# Fitting an antibody Fv to ribosomal protein bS16

How does an antibody grip a surface where greasy side chains lie among flexible, charged ones? Burying nonpolar atoms tends to help, but every charge pulled out of water needs a partner in return. That is the problem posed by a largely helical site on our target, small ribosomal subunit protein bS16 from the Microgenomates group. Every structure and binding effect we discuss is computed, and none has been measured.

Here is the target: MALRIKLSRIGRTNDPKYRIIVAEAKSKRNTKYVDKIGFYDPIPNPHVLTVNSEKLAYWLSKGAQLTEGTSKLLKKHAKATAISA

And here is the starting Fv: VH: QVQLKESGPGLVAPSQSLSITCTVSGFSLTSYGVHWVRQPPGKGLEWLGVIFSKGILAYNSALMSRLSINRDNSKSQVFLKLNSLQTDDTAIYYCARGPPDLLWAMDYWGQGTLVTVSA VL: DIQMTQSPASLSASVGETVTITCRASENVYLILAWYQHKQGKSPQLLVYNTDYLAEGVPSRFSGSGSGTQFSLKINSLQPEDFGSYYCQHNNAMPFTFGGGTKLEIK

Folding the sequences together gives this model.
């Protein structure tokens, strides 16, 4: 099936936090996921970004595709994608 | 400095297996992934597969029934094996380093090794 | 699999000209796209990654742009050393497919 690696909002109003999740492309936004691979908190300075690079590699190897939000986040914070190694 | 070098058999008969060794220096295979890419004569680049720093493998689906990638981290070597060779497997074969932060680019490439599949 | 279609397939230009090579993806690859230069007799060399980040040591006359399904590599003020083939590659999903290539010949 078509899997996506996307951001799922989990924070309250005015306190946004995100999981980086693997989910089916057709599913409604953020209610179901196959796996969690990271976390992003844009509020602190510096921002908190955690990505499990092993899980990212695994799901890419299974045909998952990055989404716009995830690709922008990873591009902006390219060095952080290696921190779980 | 980062280097990769492919070593292959040159000439191989159809139906046999191809084995190529990529020897790397200047970085650890436990920190970087290694990709394999080939270029048939007169054609473009074709991505073959990757072994990631943690050992996760992925292959081009068109070739995955015949293709395997392995490594020996202590020898700084990555191995490509392609079974059941056909003449259209003739190509220059490259190994290339993938970055640890998944910048999704191959920043260092080997010089390539020509493999000719001919009776 | 995501298909990458490059245009033009070949192109001739004079030293000092500005050229643009394009790459179209069959599916949205968002921002995860790289450009490589492949000169005859040499190995490929990374020019641009993540759409518009210039690789180390690459001259500033090279630039990338685009998003989604359409991407461009621009070469300002062509130099004799810029002849060769250029390839785009997406890394948004496996397999990480290349475009068919663009051969750039300097008049």
């Amino acid at each position: 099936m078509a899997l996506r690696i996307k951001l799922s909002r989990i924070g309250r109003t005015n306190d946004p936090k995100y999981r980086i999740i693997v989910a089916e492309a057709k599913s409604k936004r953020n209610t179901k996921y196959v796996d969690k691979i990271g976390f992003y908190d844009p509020i602190p300075n510096p921002h908190v970004l955690t990505v499990n690079s092993e899980k990212l590699a695994y799901w890419l190897s299974k045909g998952a595709q990055l989404t716009e939000g995830t690709s922008k986040l990873l591009k902006k914070h390219a060095k952080a994608t290696a921190i779980s190694a | 400095q980062v280097q990769l070098k492919e070593s292959g058999p040159g000439l191989v008969a159809p139906s046999q297996s191809l084995s190529i060794t990529c020897t790397v220096s200047g970085f650890s295979l436990t920190s970087y992934g290694v990709h394999w890419v080939r270029q048939p004569p007169g054609k473009g680049l074709e991505w073959l597969g990757v072994i990631f720093s943690k050992g996760i493998l992925a292959y081009n689906s068109a070739l995955m029934s015949r293709l395997s990638i392995n490594r020996d981290n202590s020898k700084s070597q990555v191995f490509l094996k392609l079974n059941s060779l056909q003449t259209d497997d003739t190509a220059i074969y490259y190994c290339a380093r993938g970055p640890p932060d998944l910048l999704w680019a191959m920043d260092y490439w080997g010089q390539g090794t020509l493999v000719t599949v001919s009776a | 699999d995501i298909q990458m279609t490059q245009s033009p397939a070949s192109l001739s230009a004079s030293v000092g000209e500005t050229v643009t090579i394009t790459c179209r993806a069959s599916e949205n690859v968002y921002l995860i796209l790289a450009w490589y230069q492949h000169k005859q007799g040499k190995s490929p060399q990374l020019l641009v990654y993540n759409t518009d980040y210039l690789a180390e040591g690459v001259p500033s006359r090279f630039s990338g742009s685009g998003s989604g399904t359409q991407f461009s590599l621009k070469i300002n003020s062509l130099q004799p050393e810029d002849f060769g083939s250029y390839y785009c590659q997406h890394n948004n999903a496996m397999p990480f497919t290349f475009g068919g290539g663009t051969k750039l010949e300097i008049k």

Numbering runs sequentially along each chain, with no antibody scheme. Binder residues carry VH or VL, and residues without a chain label belong to the target.

At the outset, VH meets the target helix around L56 and A57 and reaches across to A78. VL covers L60 and S61, the loop around L66, and the helix bearing S71 and K75.

## CDR-H3 and CDR-L3

Under VH P99->D / VL N91->Q, the predicted affinity of this binder moves upward. VH position 99 has no stable contact with the target before or after, and VL Q91 only grazes L66, where the asparagine had no lasting partner. The contacts do not explain the gain, and we cannot divide the credit. Both mutations go into the running best.

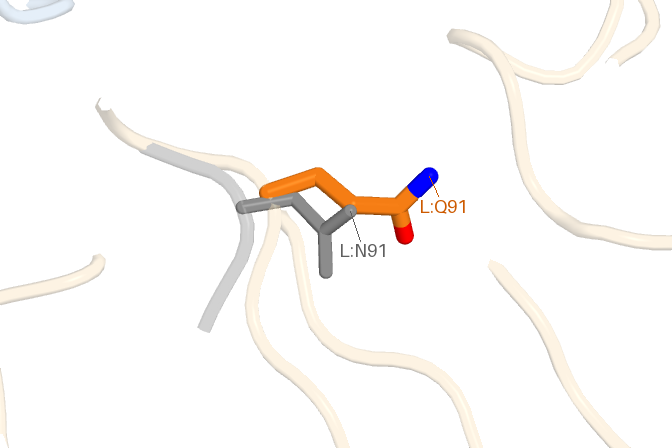
VL N91->Q, with no target residue near enough to draw; close-ups show old side chains in gray, new ones in orange and target residues in blue. These views use one predicted model apiece and draw its polar contacts as dashes; some don't hold up in repeat predictions, and the text doesn't count them.

The complex formed by the target and the binder bearing VL M94->L is predicted to be tighter than with the running best. Methionine rests on L60, while leucine covers both L60 and S61, although VH A58 lets go of S61 and VL N92 stops packing against L66. A branched, less flexible side chain plausibly fits this patch at a smaller cost in freedom. We keep the leucine.

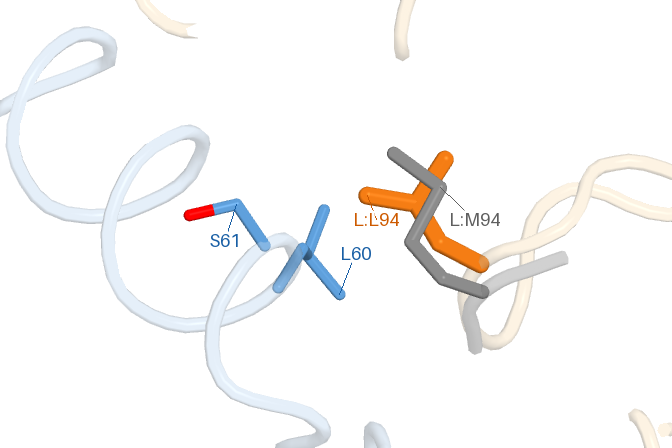
VL M94->L beside target L60 and S61.

## CDR-L2 and the target's lysines

Against the running best, the VL Y53->F / VL L94->M variant loses heavily on predicted affinity. Without its hydroxyl, the ring at VL 53 lies against K75 and K79 but cannot hydrogen bond to the K75 backbone. Methionine gives up S61, and despite some gains elsewhere, VH K54 loses a salt bridge to E54. The hydroxyl may matter, but this variant also undoes a favorable mutation.

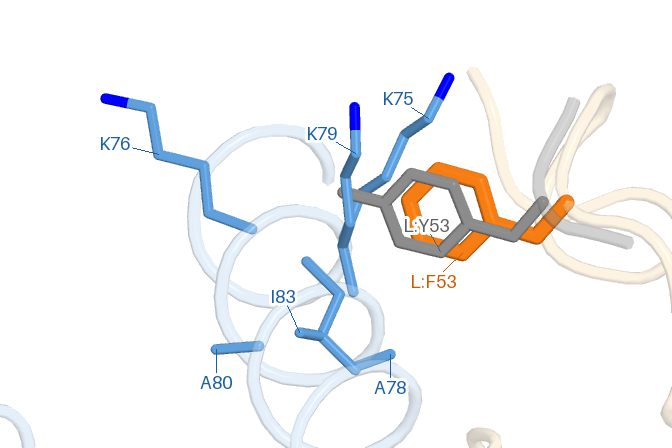
VL Y53->F with target K75, A78 and K79.

Next is VL Y49->L / VL Y53->D, and its modelled binding is stronger than that of the running best. The aspartate exchanges tyrosine's packing and backbone hydrogen bond for salt bridges to K75 and K79. In the framework, VL 49 surrenders a hydrogen bond to the K79 backbone and now just brushes A78. Meanwhile VH D101 gains a hydrogen bond to H77, and VH L102 settles against A78. A carboxylate between lysines one helical turn apart is an appealing explanation, though the mutations arrive together. Both are carried forward.

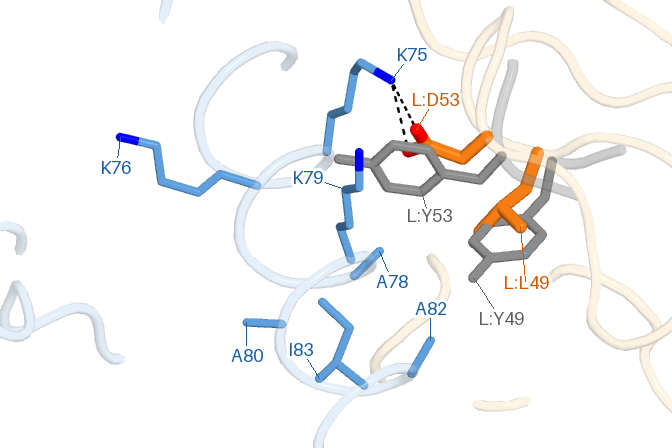
VL Y49->L / VL Y53->D near target K75, A78 and K79.

Under VH L103->E / VL D53->S, computed affinity drops sharply. In the running best, VH L103 sits against L74 and VL D53 pairs with the lysines. The variant cannot be placed reliably on the target, so we have no new contacts to read. Putting a charge beside a leucine while removing one from beside lysines could hurt at both places.

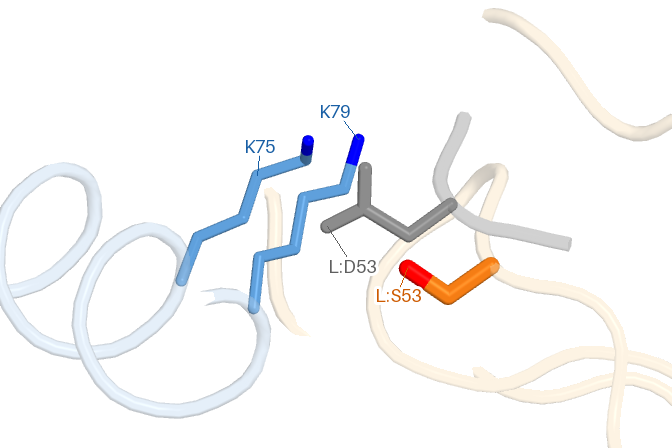
VL D53->S with target K75 and K79.

With VL I32->V / VL D53->Y, the modelled complex is likely looser than with the running best. Valine keeps the contact with S71 and adds L66. Tyrosine lies along K75 and K79 without balancing their charge, and K75 also loses its packing with VL L31 and its hydrogen bond to the VL N50 backbone. The trouble seems to center on the lysines.

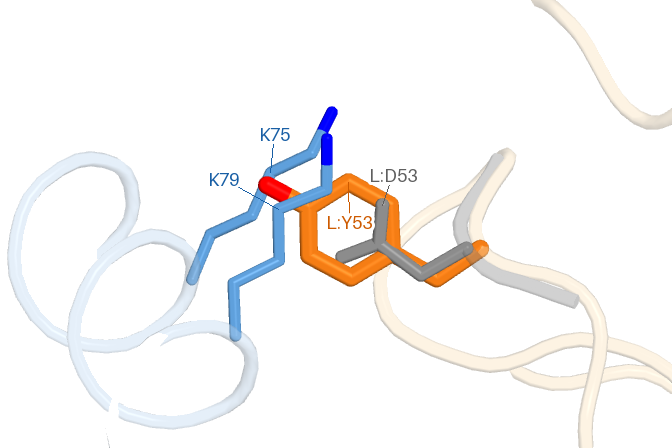
VL D53->Y with target K75 and K79.

Against the running best, VH P100->S / VL D53->A is predicted to lose by a wide margin. The proline only skims S53, and the variant yields no trustworthy arrangement to inspect. Alanine cannot make the aspartate's salt bridges, but replacing a proline may also loosen CDR-H3, so either mutation could contribute.

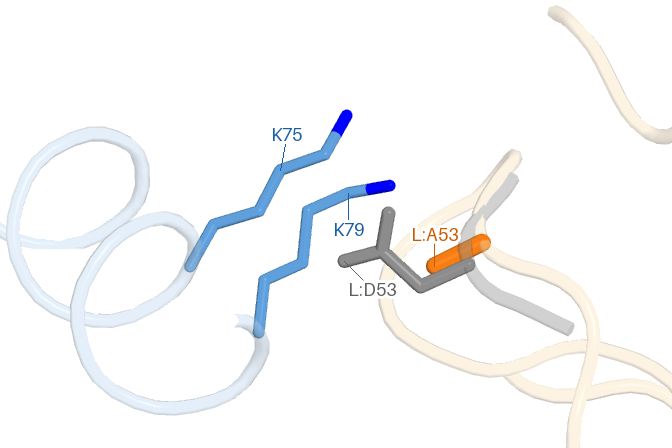
VL D53->A with target K75 and K79.

## CDR-H2 and CDR-L1

Now take VH L57->P / VL L31->V, whose predicted binding is on par with that of the running best. Proline drops a marginal contact with S61, and neighboring VH I56 slips off A57. Valine holds K72 and K75, as leucine does, and adds S71. The mutations may each be harmless, or their effects may cancel. Neither is kept.

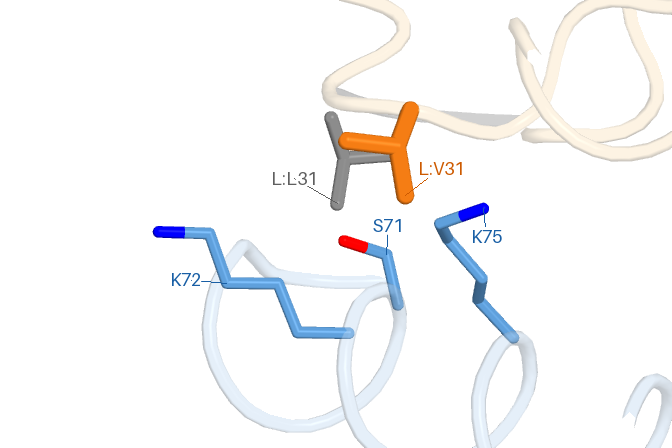
VL L31->V among target S71, K72 and K75.

Under VH I56->H / VL Y30->M, expected affinity moves steeply downward. Histidine retains Y58 but loses isoleucine's contact with A57. Methionine keeps T67 and E68 but trades L66 for S71. Each mutation gives up a nonpolar partner, which suggests that what a side chain covers matters more than simply staying in touch.

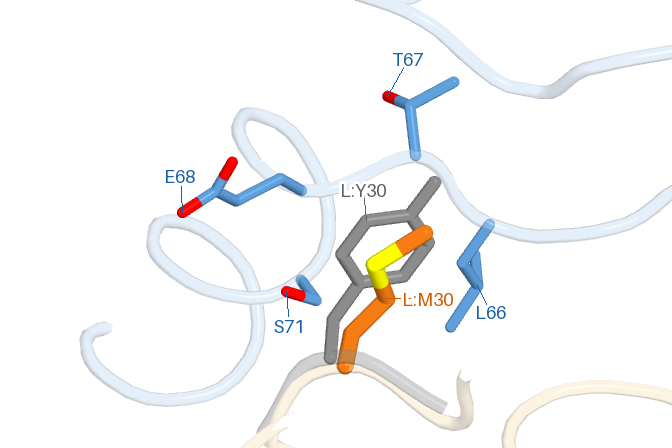
VL Y30->M with target L66, T67, E68 and S71.

## Across the VL loops

The complex with the binder bearing VL L94->I / VL F96->I is predicted to be looser than with the running best. Isoleucine at VL 94 reaches L60 but misses S61, as methionine does, so shape seems to count along with greasiness. VL 96 has no persistent target contact in either form, though losing its ring might disturb packing within the Fv.

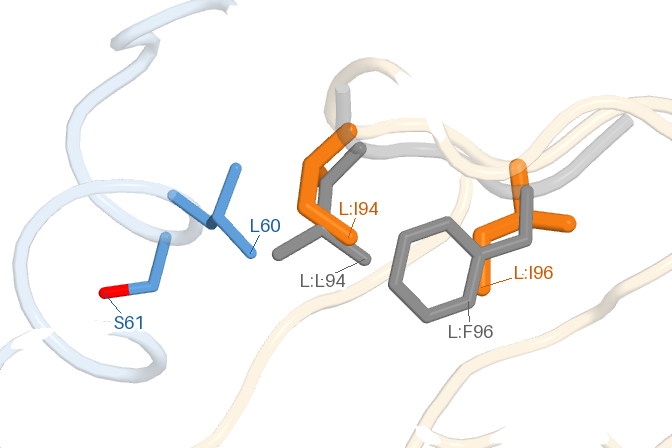
VL L94->I / VL F96->I with target L60 and S61.

Against the running best, the VL N50->D variant loses badly on computed affinity. Both residues lie against K75 and hydrogen bond to it through their backbone, and the aspartate gains no salt bridge. The losses appear elsewhere: VH D101 from H77, VH L102 from A78, and VL L31 from K72. Perhaps another acid beside VL D52 and VL D53 brings repulsion and shifts the fit. A nearby lysine does not guarantee that a negative charge pays.

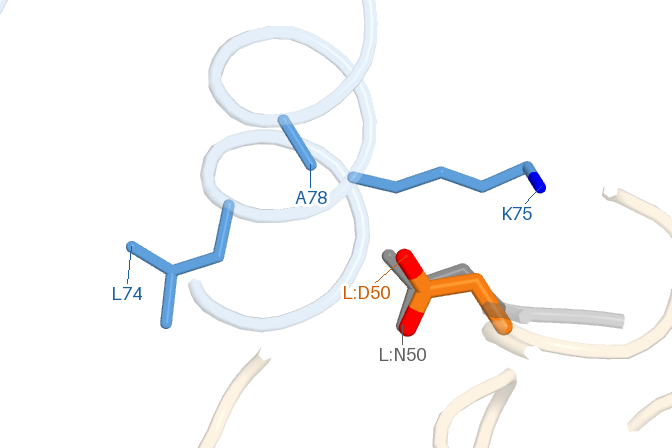
VL N50->D near target L74, K75 and A78.

We turn to VL I32->F / VL D53->Y, and its modelled binding is much weaker than that of the running best. Phenylalanine reaches beyond S71 to L66 and L74, while tyrosine replaces the salt bridges with packing and a hydrogen bond to the K75 backbone. Some neighbors gain contacts, but VL L31 leaves K72 and K75, and VL N50 loses its hydrogen bond. This variant differs from VL I32->V / VL D53->Y only at VL 32 and fares worse, so the bulky ring probably wedges its neighbors out of place.

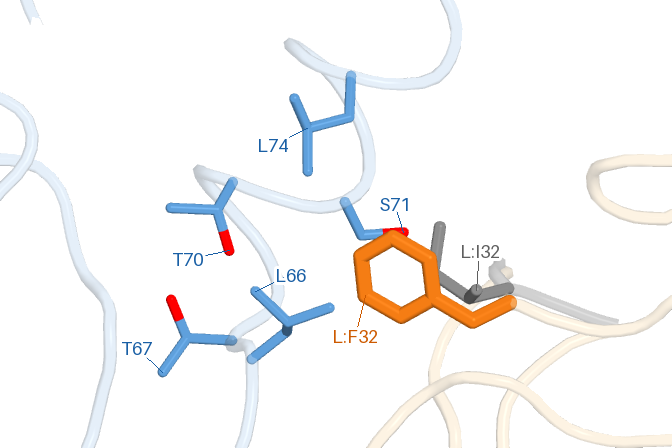
VL I32->F with target L66, S71 and L74.

## The VH aromatics and the VL contacts

Under VH W104->F / VL D53->Y, predicted affinity declines. Phenylalanine preserves tryptophan's contacts with L56, A57 and L60 but falls short of S53. Tyrosine merely leans on K79, and VH D101 loses its hydrogen bond to H77. With the VL 53 salt bridges gone too, we cannot say what the smaller ring costs by itself.

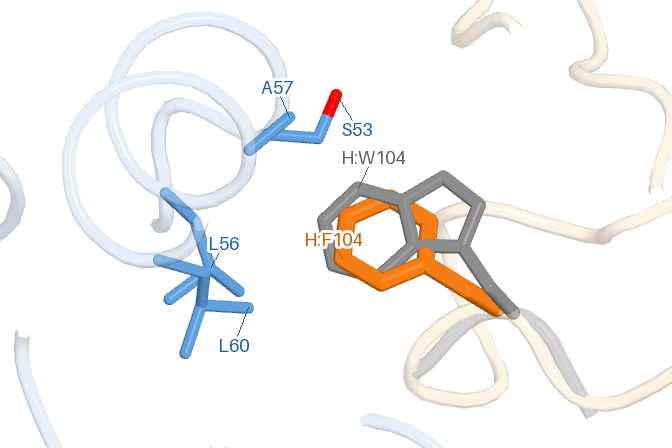
VH W104->F against target S53, L56, A57 and L60.

The complex bearing VH F52->A / VL I32->Q is expected to be far looser than with the running best. Alanine hardly reaches A57, which phenylalanine covers, and VH W104 comes away from S53. Glutamine adds packing with L66 and a hydrogen bond to S71, and further hydrogen bonds form nearby. These may fail to repay the lost aromatic packing, or the cost of taking an amide out of water.

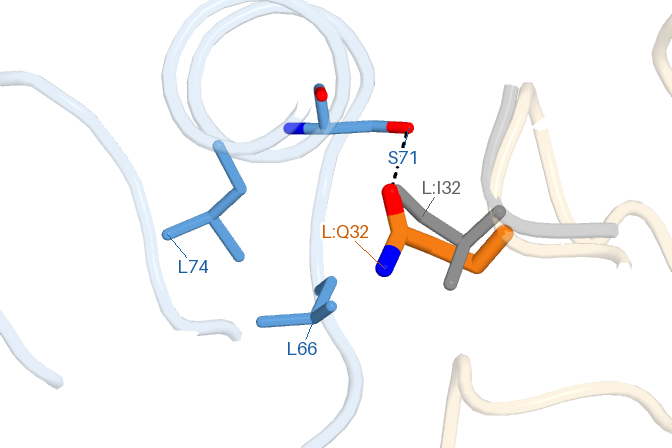
VL I32->Q with target L66, S71 and L74.

Against the running best, VH F52->W / VL D52->W suffers a large loss in predicted affinity. These mutations replace the VH ring on A57 and a VL salt bridge to K75. No dependable binding geometry emerges, so crowding and the missing charge remain reasonable guesses.

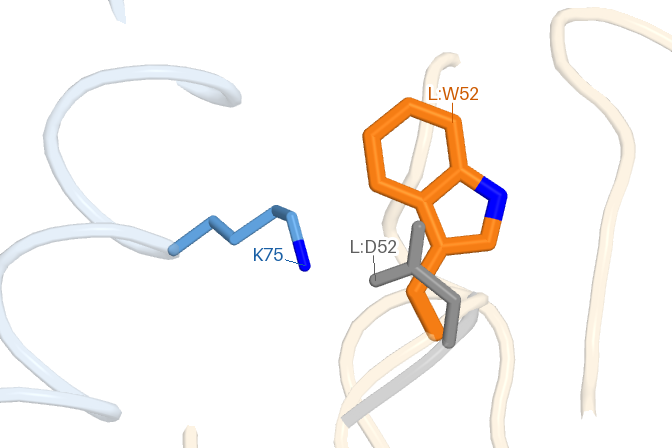
VL D52->W near target K75, with the variant laid onto the earlier design's pose.

For VL D53->Y / VL L94->M, computed binding is weaker than that of the running best. Both positions return to their starting residues: the salt bridges give way to packing against K79, and VL 94 loses S61. The CDR-H3 contacts with H77 and A78 also disappear. VL L49 is still present, so it apparently cannot sustain them alone.

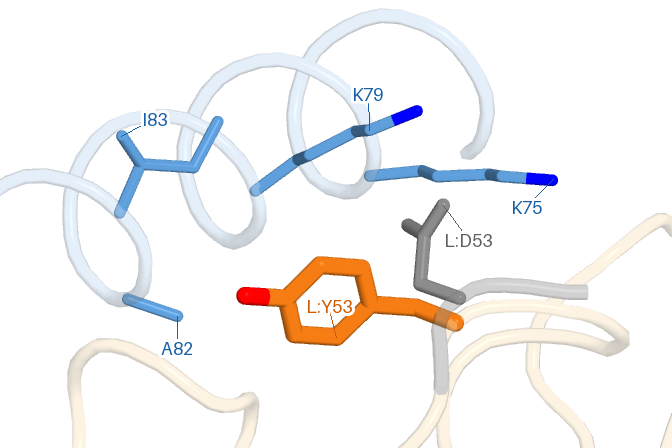
VL D53->Y with target K75, K79, A82 and I83.

Under VH F52->Y / VL Y30->E, modelled affinity falls a long way. The original rings cover A57 and the stretch from L66 to E68, and the variant's placement is too uncertain to describe. Glutamate removes a broad packing surface and may repel E68, while the added hydroxyl at VH 52 may lack a partner.

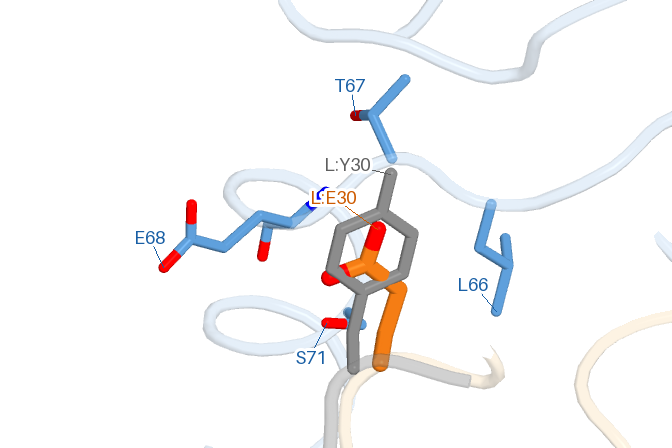
VL Y30->E with target L66, T67, E68 and S71.

With VH F52->I / VH W104->Y, the complex is predicted to be much looser than with the running best. Isoleucine still touches A57. Tyrosine also keeps A57 and hydrogen bonds to the S53 backbone, but abandons L56 and L60. Uncovering those leucines is a plausible cause, although every variant that replaces VH F52 fares very poorly, so that mutation may share the blame.

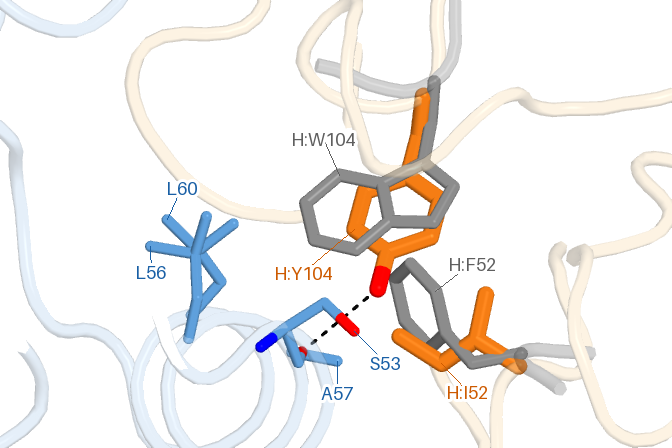
VH F52->I / VH W104->Y with target S53, L56, A57 and L60.

## The whole interface

The best design overall carries VH P99->D / VL Y49->L / VL Y53->D / VL N91->Q / VL M94->L. It is predicted to bind far better than the starting Fv, and its interface is modelled with confidence.

Here is its sequence: VH: QVQLKESGPGLVAPSQSLSITCTVSGFSLTSYGVHWVRQPPGKGLEWLGVIFSKGILAYNSALMSRLSINRDNSKSQVFLKLNSLQTDDTAIYYCARGDPDLLWAMDYWGQGTLVTVSA VL: DIQMTQSPASLSASVGETVTITCRASENVYLILAWYQHKQGKSPQLLVLNTDDLAEGVPSRFSGSGSGTQFSLKINSLQPEDFGSYYCQHQNALPFTFGGGTKLEIK

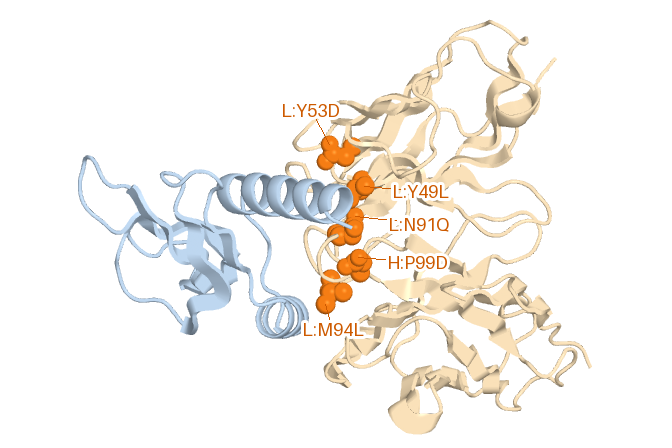
The final complex, with the target in pale blue, the binder in pale orange and side chains that differ from the start as orange spheres.

So what does this target want? At its lysines, the predictions favor well-placed acids: VL D52 facing K75, and VL D53 spanning K75 and K79. Every replacement of VL D53 does worse, though always alongside another mutation.

On the nonpolar patches, they favor leucine at VL 94 over L60 and S61, the one gain isolated by a single mutation. With less certainty, they favor keeping the broad ring of VH W104 across L56, A57 and L60, VH F52 and VH I56 around A57, VL Y30 along L66 to E68, and a modest aliphatic side chain at VL 32. VH D99, VL L49 and VL Q91 come with the gains, but their separate roles remain unresolved.

The predictions argue against an extra acid at VL 50, a bulky ring at VL 32, and giving up nonpolar cover or salt bridges in exchange for new hydrogen bonds. They favor a binder that keeps the greasy patches covered and puts negative charge where a lysine can actually pair with it.